# Designing a minibinder for diamine N-acetyltransferase

The starting design is an 85-residue minibinder aimed at diamine N-acetyltransferase. All structures and binding effects described here are computed, not measured.

Target: MKLNVRIADINNWHDLVSLSVDKSQLDYIESNALSIAESKFITAWVPVGIYDENSLIGFAMYGRLEDDRIWLDRFMIDSKYQGKGYGKASLDFLVNHLKNEYNCDELYLSIFEDNKMAIKLYKDFGFEFNGELDYGGEKVMVLKSN

Starting design: EDDEIEFVIPVLFIAIKQVPPRAWKIALFTLKGLRKLLEKDKEMDEEEKEEYLEILEDQEEVFERKIEKEEKKKGGKKGKKKKKR

Structure prediction before any mutation:
Amino acid sequence: MKLNVRIADINNWHDLVSLSVDKSQLDYIESNALSIAESKFITAWVPVGIYDENSLIGFAMYGRLEDDRIWLDRFMIDSKYQGKGYGKASLDFLVNHLKNEYNCDELYLSIFEDNKMAIKLYKDFGFEFNGELDYGGEKVMVLKSN
Amino acid sequence: EDDEIEFVIPVLFIAIKQVPPRAWKIALFTLKGLRKLLEKDKEMDEEEKEEYLEILEDQEEVFERKIEKEEKKKGGKKGKKKKKR
């Protein structure tokens, strides 16, 4: 795998919004189109396609918000690439990418309690619940630098 | 600026076709943002601009009603206006 990210733009947005998860996952993941649209009005958000070389495999959105924290707000792998190790590899890549891009010691995300598979992935990676809730009532997890 | 509007319009209209309840406030925020951007635009044809403004206003009302109805179900407990999403 040779993972990289590319910012959502006029050239790739159609492909990004065409990425899909199974219908059963739609309740946990907002559409990529909404994330891209939101980022135009909250410019701290950086929406990206996740690529293996030139193959688009997923989508993420991240940024530094007013609380000075670096948030990983969206992360999804296209259904065609699920179950092939891309989830874990992409998370590892994103964590390193964000630490370098923002020179930060902590990364934050929020998650619904019933999203047990995603919670397991994040816990196995080293994220821990910090006791906070976000505005929408999702639980906050944090990854601290070694 | 023109690239910004022409880019955001199709993306947003795809996005609002199916919005889960957790994202209704985000959708409303984004619709209001596009309306303001469009109101400032000086290059789009005025008839086309007015058509988009009408659509945006209608969609804002749809999401406002959805959000209001959901808040009534929760019994009115609220902390307003924080948006970290």

The binder's first helix lays Phe7, Val8, Pro10, Val11, Leu12, Ile14 and Ala15 over a largely nonpolar target surface that includes Trp13, Ala33, Ile36 and Ala37. Its second helix brings Ile26 against target Leu34 and Glu38, and gathers Phe29, Thr30 and Leu37 around target Phe41. Binder Arg22 and Arg85 form salt bridges with target Glu138. This is the first working design.

## Candidate 1

Problem: Is Gly33Asn predicted to hurt binding?

Solution: No, it is predicted to help. Glycine only grazes target Phe41, whereas asparagine rests against the ring, and binder Leu34 now reaches it too. Fuller coverage of this aromatic side chain probably explains the gain. This becomes the working design.

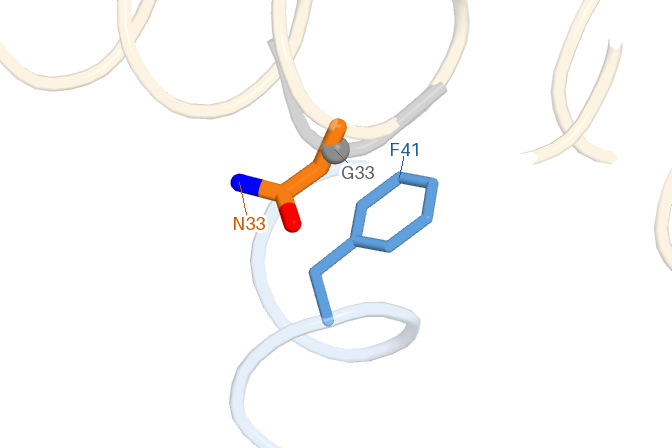
Gly33Asn beside target Phe41, with the old side chain gray, the new one orange and the target blue. The close-ups each come from a single predicted structure, whose polar contacts are dashed; a bond that most other predictions lack is treated as absent in the text.

## Candidate 2

Problem: Do Asn33Glu, Leu34Arg and Arg85Lys strengthen or weaken the modelled complex?

Solution: They weaken it greatly, leaving no reliable placement. Binder Asn33 and Leu34 contact target Phe41 in the working design, and charges may suit that ring poorly. Lysine might also disturb Arg85's current salt bridges with target Glu30 and Asp73. The changes are dropped.

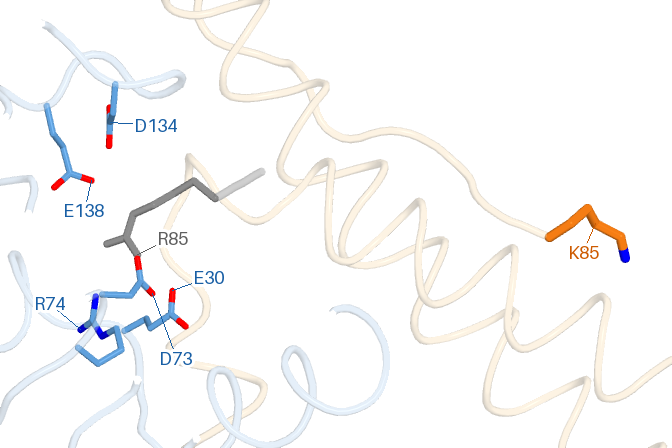
Arg85Lys, overlaid on the earlier pose, near target Glu30 and Asp73.

## Candidate 3

Problem: With Val8Ser, Leu37Phe and Lys80Arg, is predicted affinity lost or gained?

Solution: Much is lost, and the binder's position becomes uncertain. Val8 meets target Lys40 and Phe41, and serine offers less nonpolar surface. Phenylalanine may crowd Leu37's place beside target Phe41, while Lys80 has no lasting partner. None is kept.

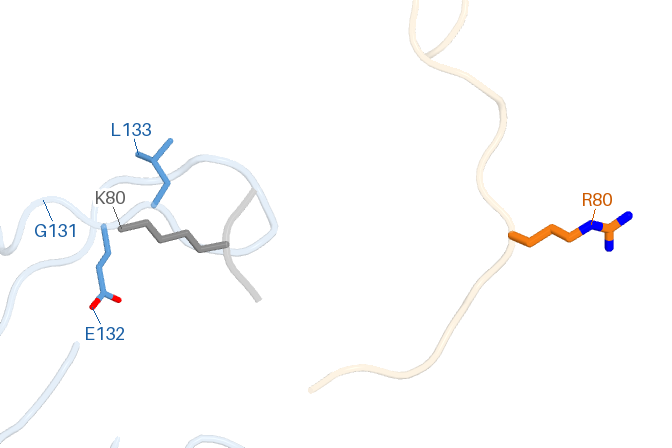
Lys80Arg, overlaid on the earlier pose, near target Gly131, Glu132 and Leu133.

## Candidate 4

Problem: Are Pro20Leu and Gly76Ile expected to hurt binding?

Solution: Yes, predicted binding worsens. Leu20 gains contact with target Asp27, while position 76 stays unengaged. The contacts do not explain the decline, though replacing proline and glycine can alter loop shape. The working design stands.

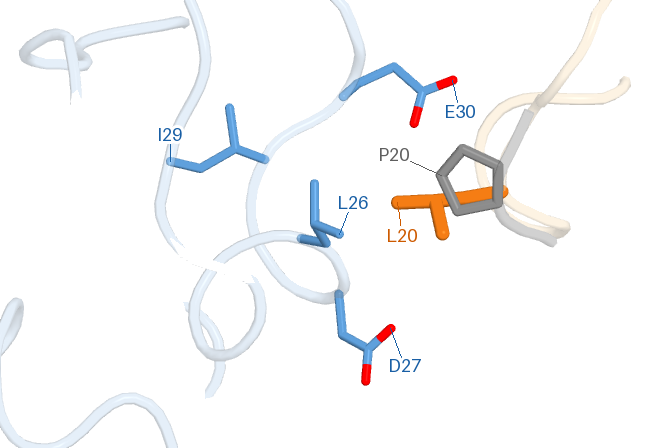
Pro20Leu near target Leu26, Asp27, Ile29 and Glu30.

## Candidate 5

Problem: Do Ile26Val, Asn33Leu and Lys77Ala strengthen or weaken the predicted complex?

Solution: They weaken it sharply, and no dependable pose emerges. Valine shortens a side chain that meets target Leu34 and Glu38, leucine replaces the amide beside target Phe41, and Lys77 has no steady contact to lose. The first two changes are the likelier causes. All are discarded.

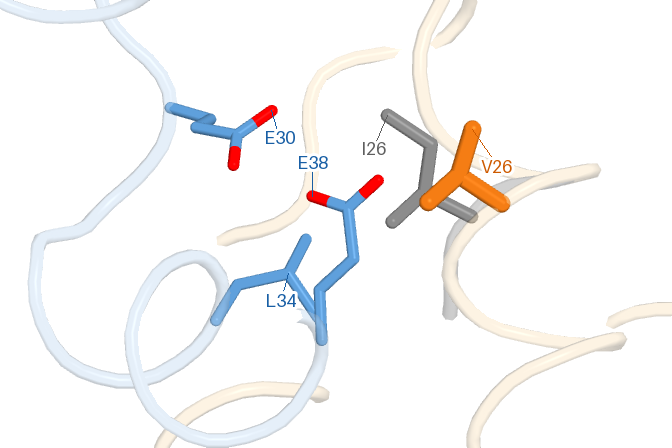
Ile26Val, overlaid on the earlier pose, near target Leu34 and Glu38.

## Candidate 6

Problem: Does the variant with Val8Tyr and Leu12Phe lose or gain computed affinity?

Solution: It loses computed affinity. Position 8 trades target Phe41 for Ile36 and Ala37 while keeping Lys40, and Phe12 adds target Phe41 to its Ala37 contact. Despite gains elsewhere, binder Phe7 loses target Lys40 and binder Val11 loses target Ala37, suggesting that the rings displace their neighbours. Neither change stays.

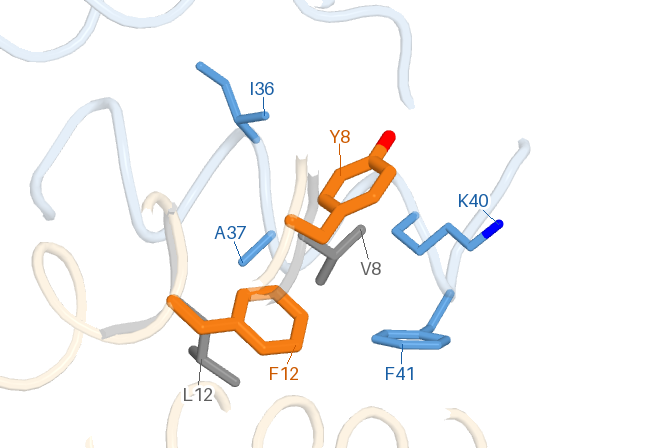
Val8Tyr and Leu12Phe with target Ile36, Ala37, Lys40 and Phe41.

## Candidate 7

Problem: Do Phe7Gly and Lys82Pro hurt predicted binding?

Solution: Yes, severely, and the binder can no longer be placed with confidence. Phe7 spans target Asp9, Ile10, Trp13, Ile36 and Lys40, whereas Lys82 merely brushes target Asp134 and Tyr135. Removing the ring is the more plausible cause, especially as glycine also tends to destabilize helices. Both are rejected.

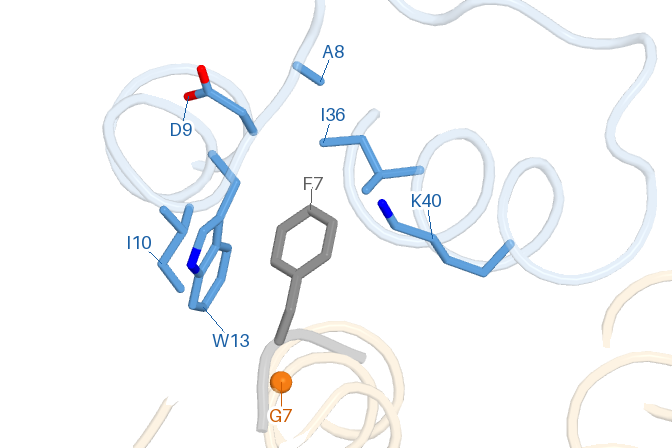
Phe7Gly amid target Asp9, Ile10, Trp13, Ile36 and Lys40.

## Candidate 8

Problem: Are Arg22Thr, Leu37Lys and Gly79Ile expected to strengthen or weaken the complex?

Solution: They weaken the modelled complex markedly, leaving its arrangement unresolved. Arg22 hydrogen-bonds to the backbone of target Asp27 and touches Phe112, a reach threonine probably lacks. Lysine puts charge where binder Leu37 meets target Phe41, and Gly79 has no regular partner. The working design is retained.

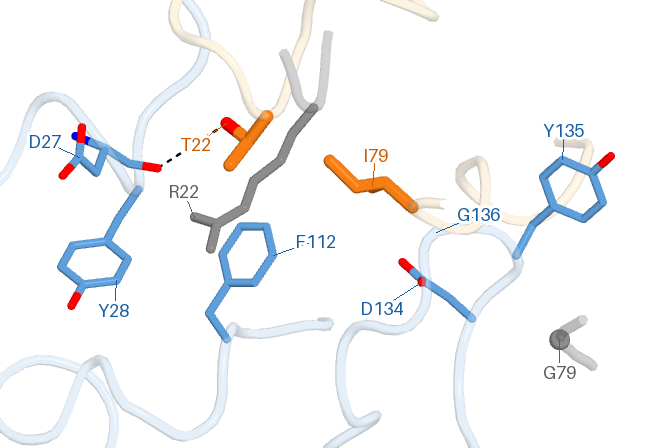
Arg22Thr and Gly79Ile near target Asp27, Tyr28, Phe112 and Tyr135.

## Candidate 9

Problem: Do Leu34Glu and Lys82His bring a loss or gain in predicted affinity?

Solution: A large loss, with no trustworthy pose. Binder Leu34 lies against target Phe41, while Lys82 only skims the target. As in candidate 2, a charge at position 34 is suspect, but neither candidate isolates it. The pair is dropped.

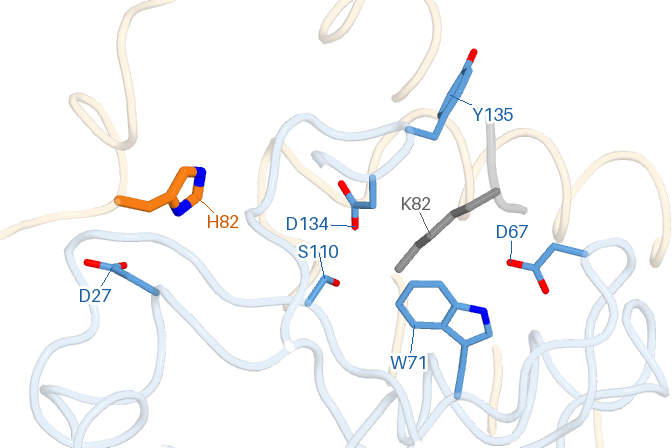
Lys82His, overlaid on the earlier pose, near target Asp134 and Tyr135.

## Candidate 10

Problem: Are Leu12Val and Thr30Leu predicted to hurt binding?

Solution: No, they help in the prediction. Val12 only lightly touches target Ala37 and Phe41, but Leu30 extends threonine's contacts with those residues to target Leu34 and Glu38. Binder Leu34 and Leu37 release Phe41, and Arg22 shifts from target Phe112 toward Leu26, Asp27 and Glu30. Leucine's larger nonpolar surface may fill the site better, though neither change is tested alone. Both enter the working design.

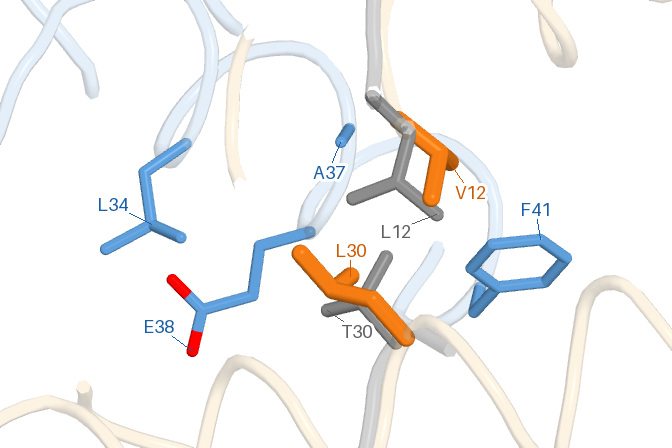
Thr30Leu and Leu12Val with target Leu34, Ala37, Glu38 and Phe41.

## Candidate 11

Problem: Does Lys77Phe strengthen or weaken the computed complex?

Solution: Neither, to any clear degree. Both side chains lack a steady partner, so the ring probably buries nothing useful. Binder Lys82 gains target Asp134 while binder Leu30 loses target Leu34. Lysine stays.

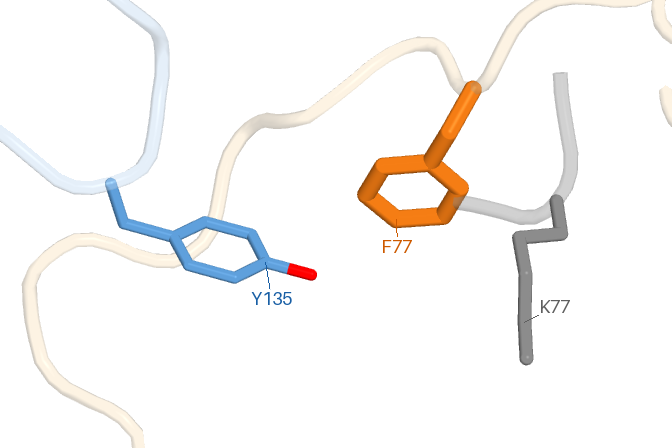
Lys77Phe near target Tyr135, with the old binder overlaid on the new pose.

## Candidate 12

Problem: Is the variant with Asn33Leu and Lys78Arg expected to lose or gain affinity?

Solution: It loses heavily in predicted affinity and has no credible pose. Lys78 makes no lasting contact, and Asn33Leu also appears in candidate 5, so suspicion falls on leucine beside target Phe41. Greater hydrophobicity may not suit this spot, although the old contacts do not show why. Neither is adopted.

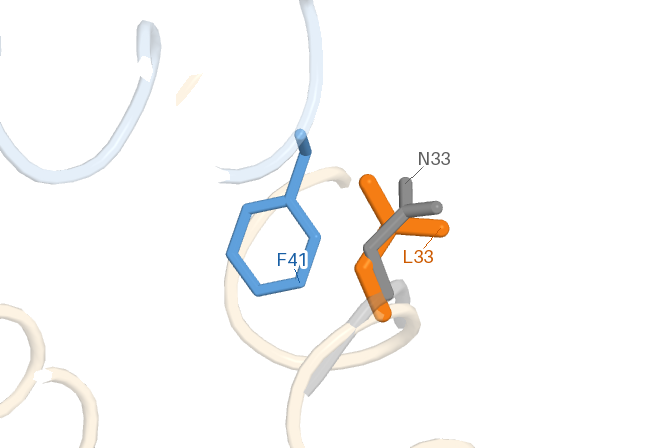
Asn33Leu beside target Phe41.

## Candidate 13

Problem: Does Ala23Lys hurt modelled binding?

Solution: No, predicted binding is essentially unchanged. Lysine turns alanine's glancing contacts with target Glu30 and Leu34 into firmer ones, including a salt bridge to Glu30. However, it approaches positively charged target Arg74, and binder Leu30 loses target Leu34. These effects may cancel. The change is not kept.

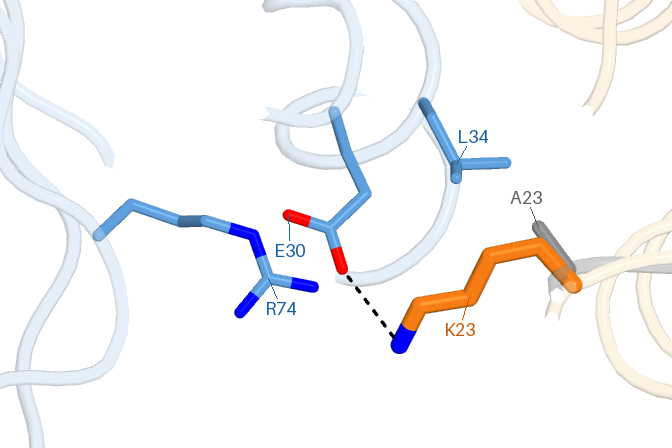
Ala23Lys with target Glu30, Leu34 and Arg74.

## Candidate 14

Problem: Do Asp2Tyr and Ala15Phe strengthen or weaken the predicted complex?

Solution: They weaken it substantially. Position 2 loses target Ile10, while Phe15 adds target Ala37 to alanine's contacts with Ala33 and Leu34. Despite some new contacts elsewhere, binder Phe29 and Leu30 both lose target Phe41, so the added bulk may pry the second helix away. Both are discarded.

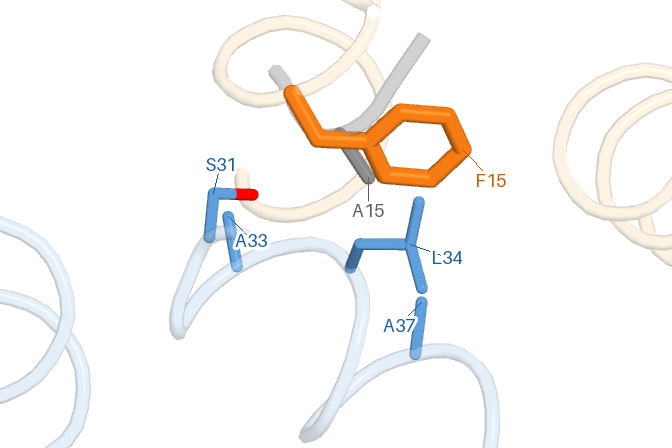
Ala15Phe with target Ala33, Leu34 and Ala37.

## Candidate 15

Problem: Does Lys83His lose or gain predicted affinity?

Solution: There is no clear gain or loss. Lysine brushes target Trp45, Leu65 and Asp67, and histidine brushes target Gly136 instead. Such faint contacts probably contribute little. The working design stands.

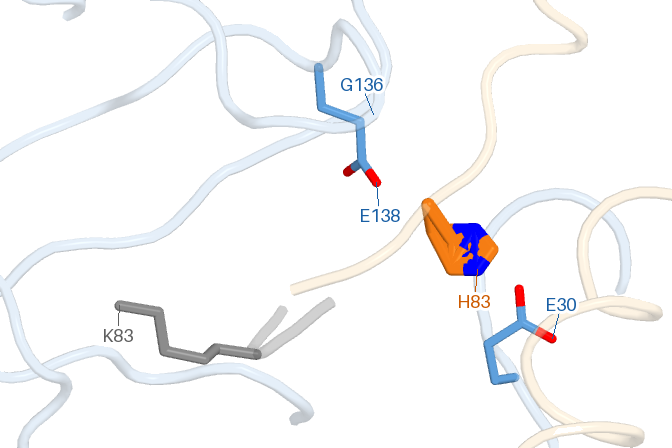
Lys83His near target Gly136, with the old binder overlaid on the new pose.

## Candidate 16

Problem: Are Ile14Glu, Ala23Ser and Ile26Leu expected to hurt binding?

Solution: No, predicted binding improves. Glu14 keeps target Trp13 and Ala33 and adds Val17, perhaps through its longer reach. Ser23 still grazes target Glu30 and Leu34, and Leu26 preserves the contacts with target Leu34 and Glu38. Binder Val11 loses target Ala33, and binder Leu30 loses target Leu34. No single change can be credited, and all three are kept.

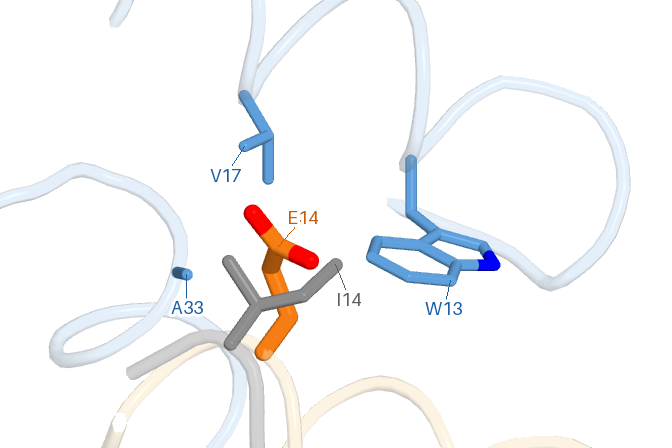
Ile14Glu with target Trp13, Val17 and Ala33.

## What this target wants

Candidate 16 is the best design overall, predicted to bind far better than the start through a confidently modelled interface. It carries Leu12Val, Ile14Glu, Ala23Ser, Ile26Leu, Thr30Leu and Gly33Asn.

Final design: EDDEIEFVIPVVFEAIKQVPPRSWKLALFLLKNLRKLLEKDKEMDEEEKEEYLEILEDQEEVFERKIEKEEKKKGGKKGKKKKKR

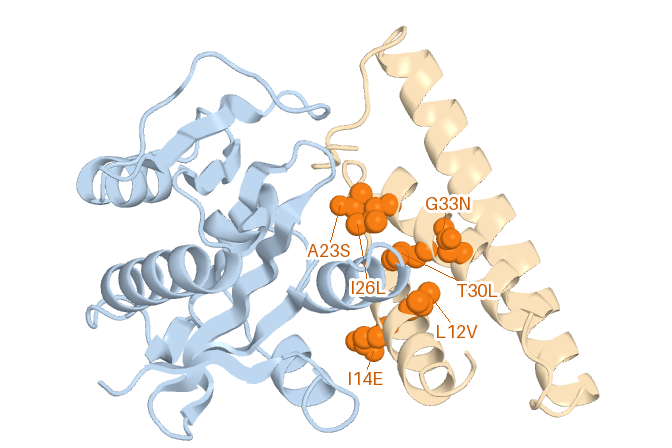
The final complex, with the target pale blue, the binder pale orange and side chains that differ from the start as orange spheres.

The predictions favor two helices fitted closely over the surface from target Trp13 to Phe41. On the first, they favor aromatic Phe7, compact nonpolar residues at 8, 10, 11, 12 and 15, and room for a long side chain at 14. On the second, they favor leucines at 26 and 30, with Phe29 and Asn33 joining Leu30 around target Phe41. Only Asn33's benefit is shown in isolation.

Polar contacts frame this core. Binder Arg22 hydrogen-bonds to the target backbone at Leu26, Asp27 and Ile29, while binder Glu4, Lys82 and Lys84 pair with target Lys40, Glu138 and Asp73, respectively. Single changes at 23, 77 and 83 make little predicted difference.

With the caution that these changes come in groups, the predictions favor avoiding large rings at binder positions 8, 12 and 15, leucine or glutamate at 33, charges at 34 and 37, and any shortening of Phe7 or Arg22.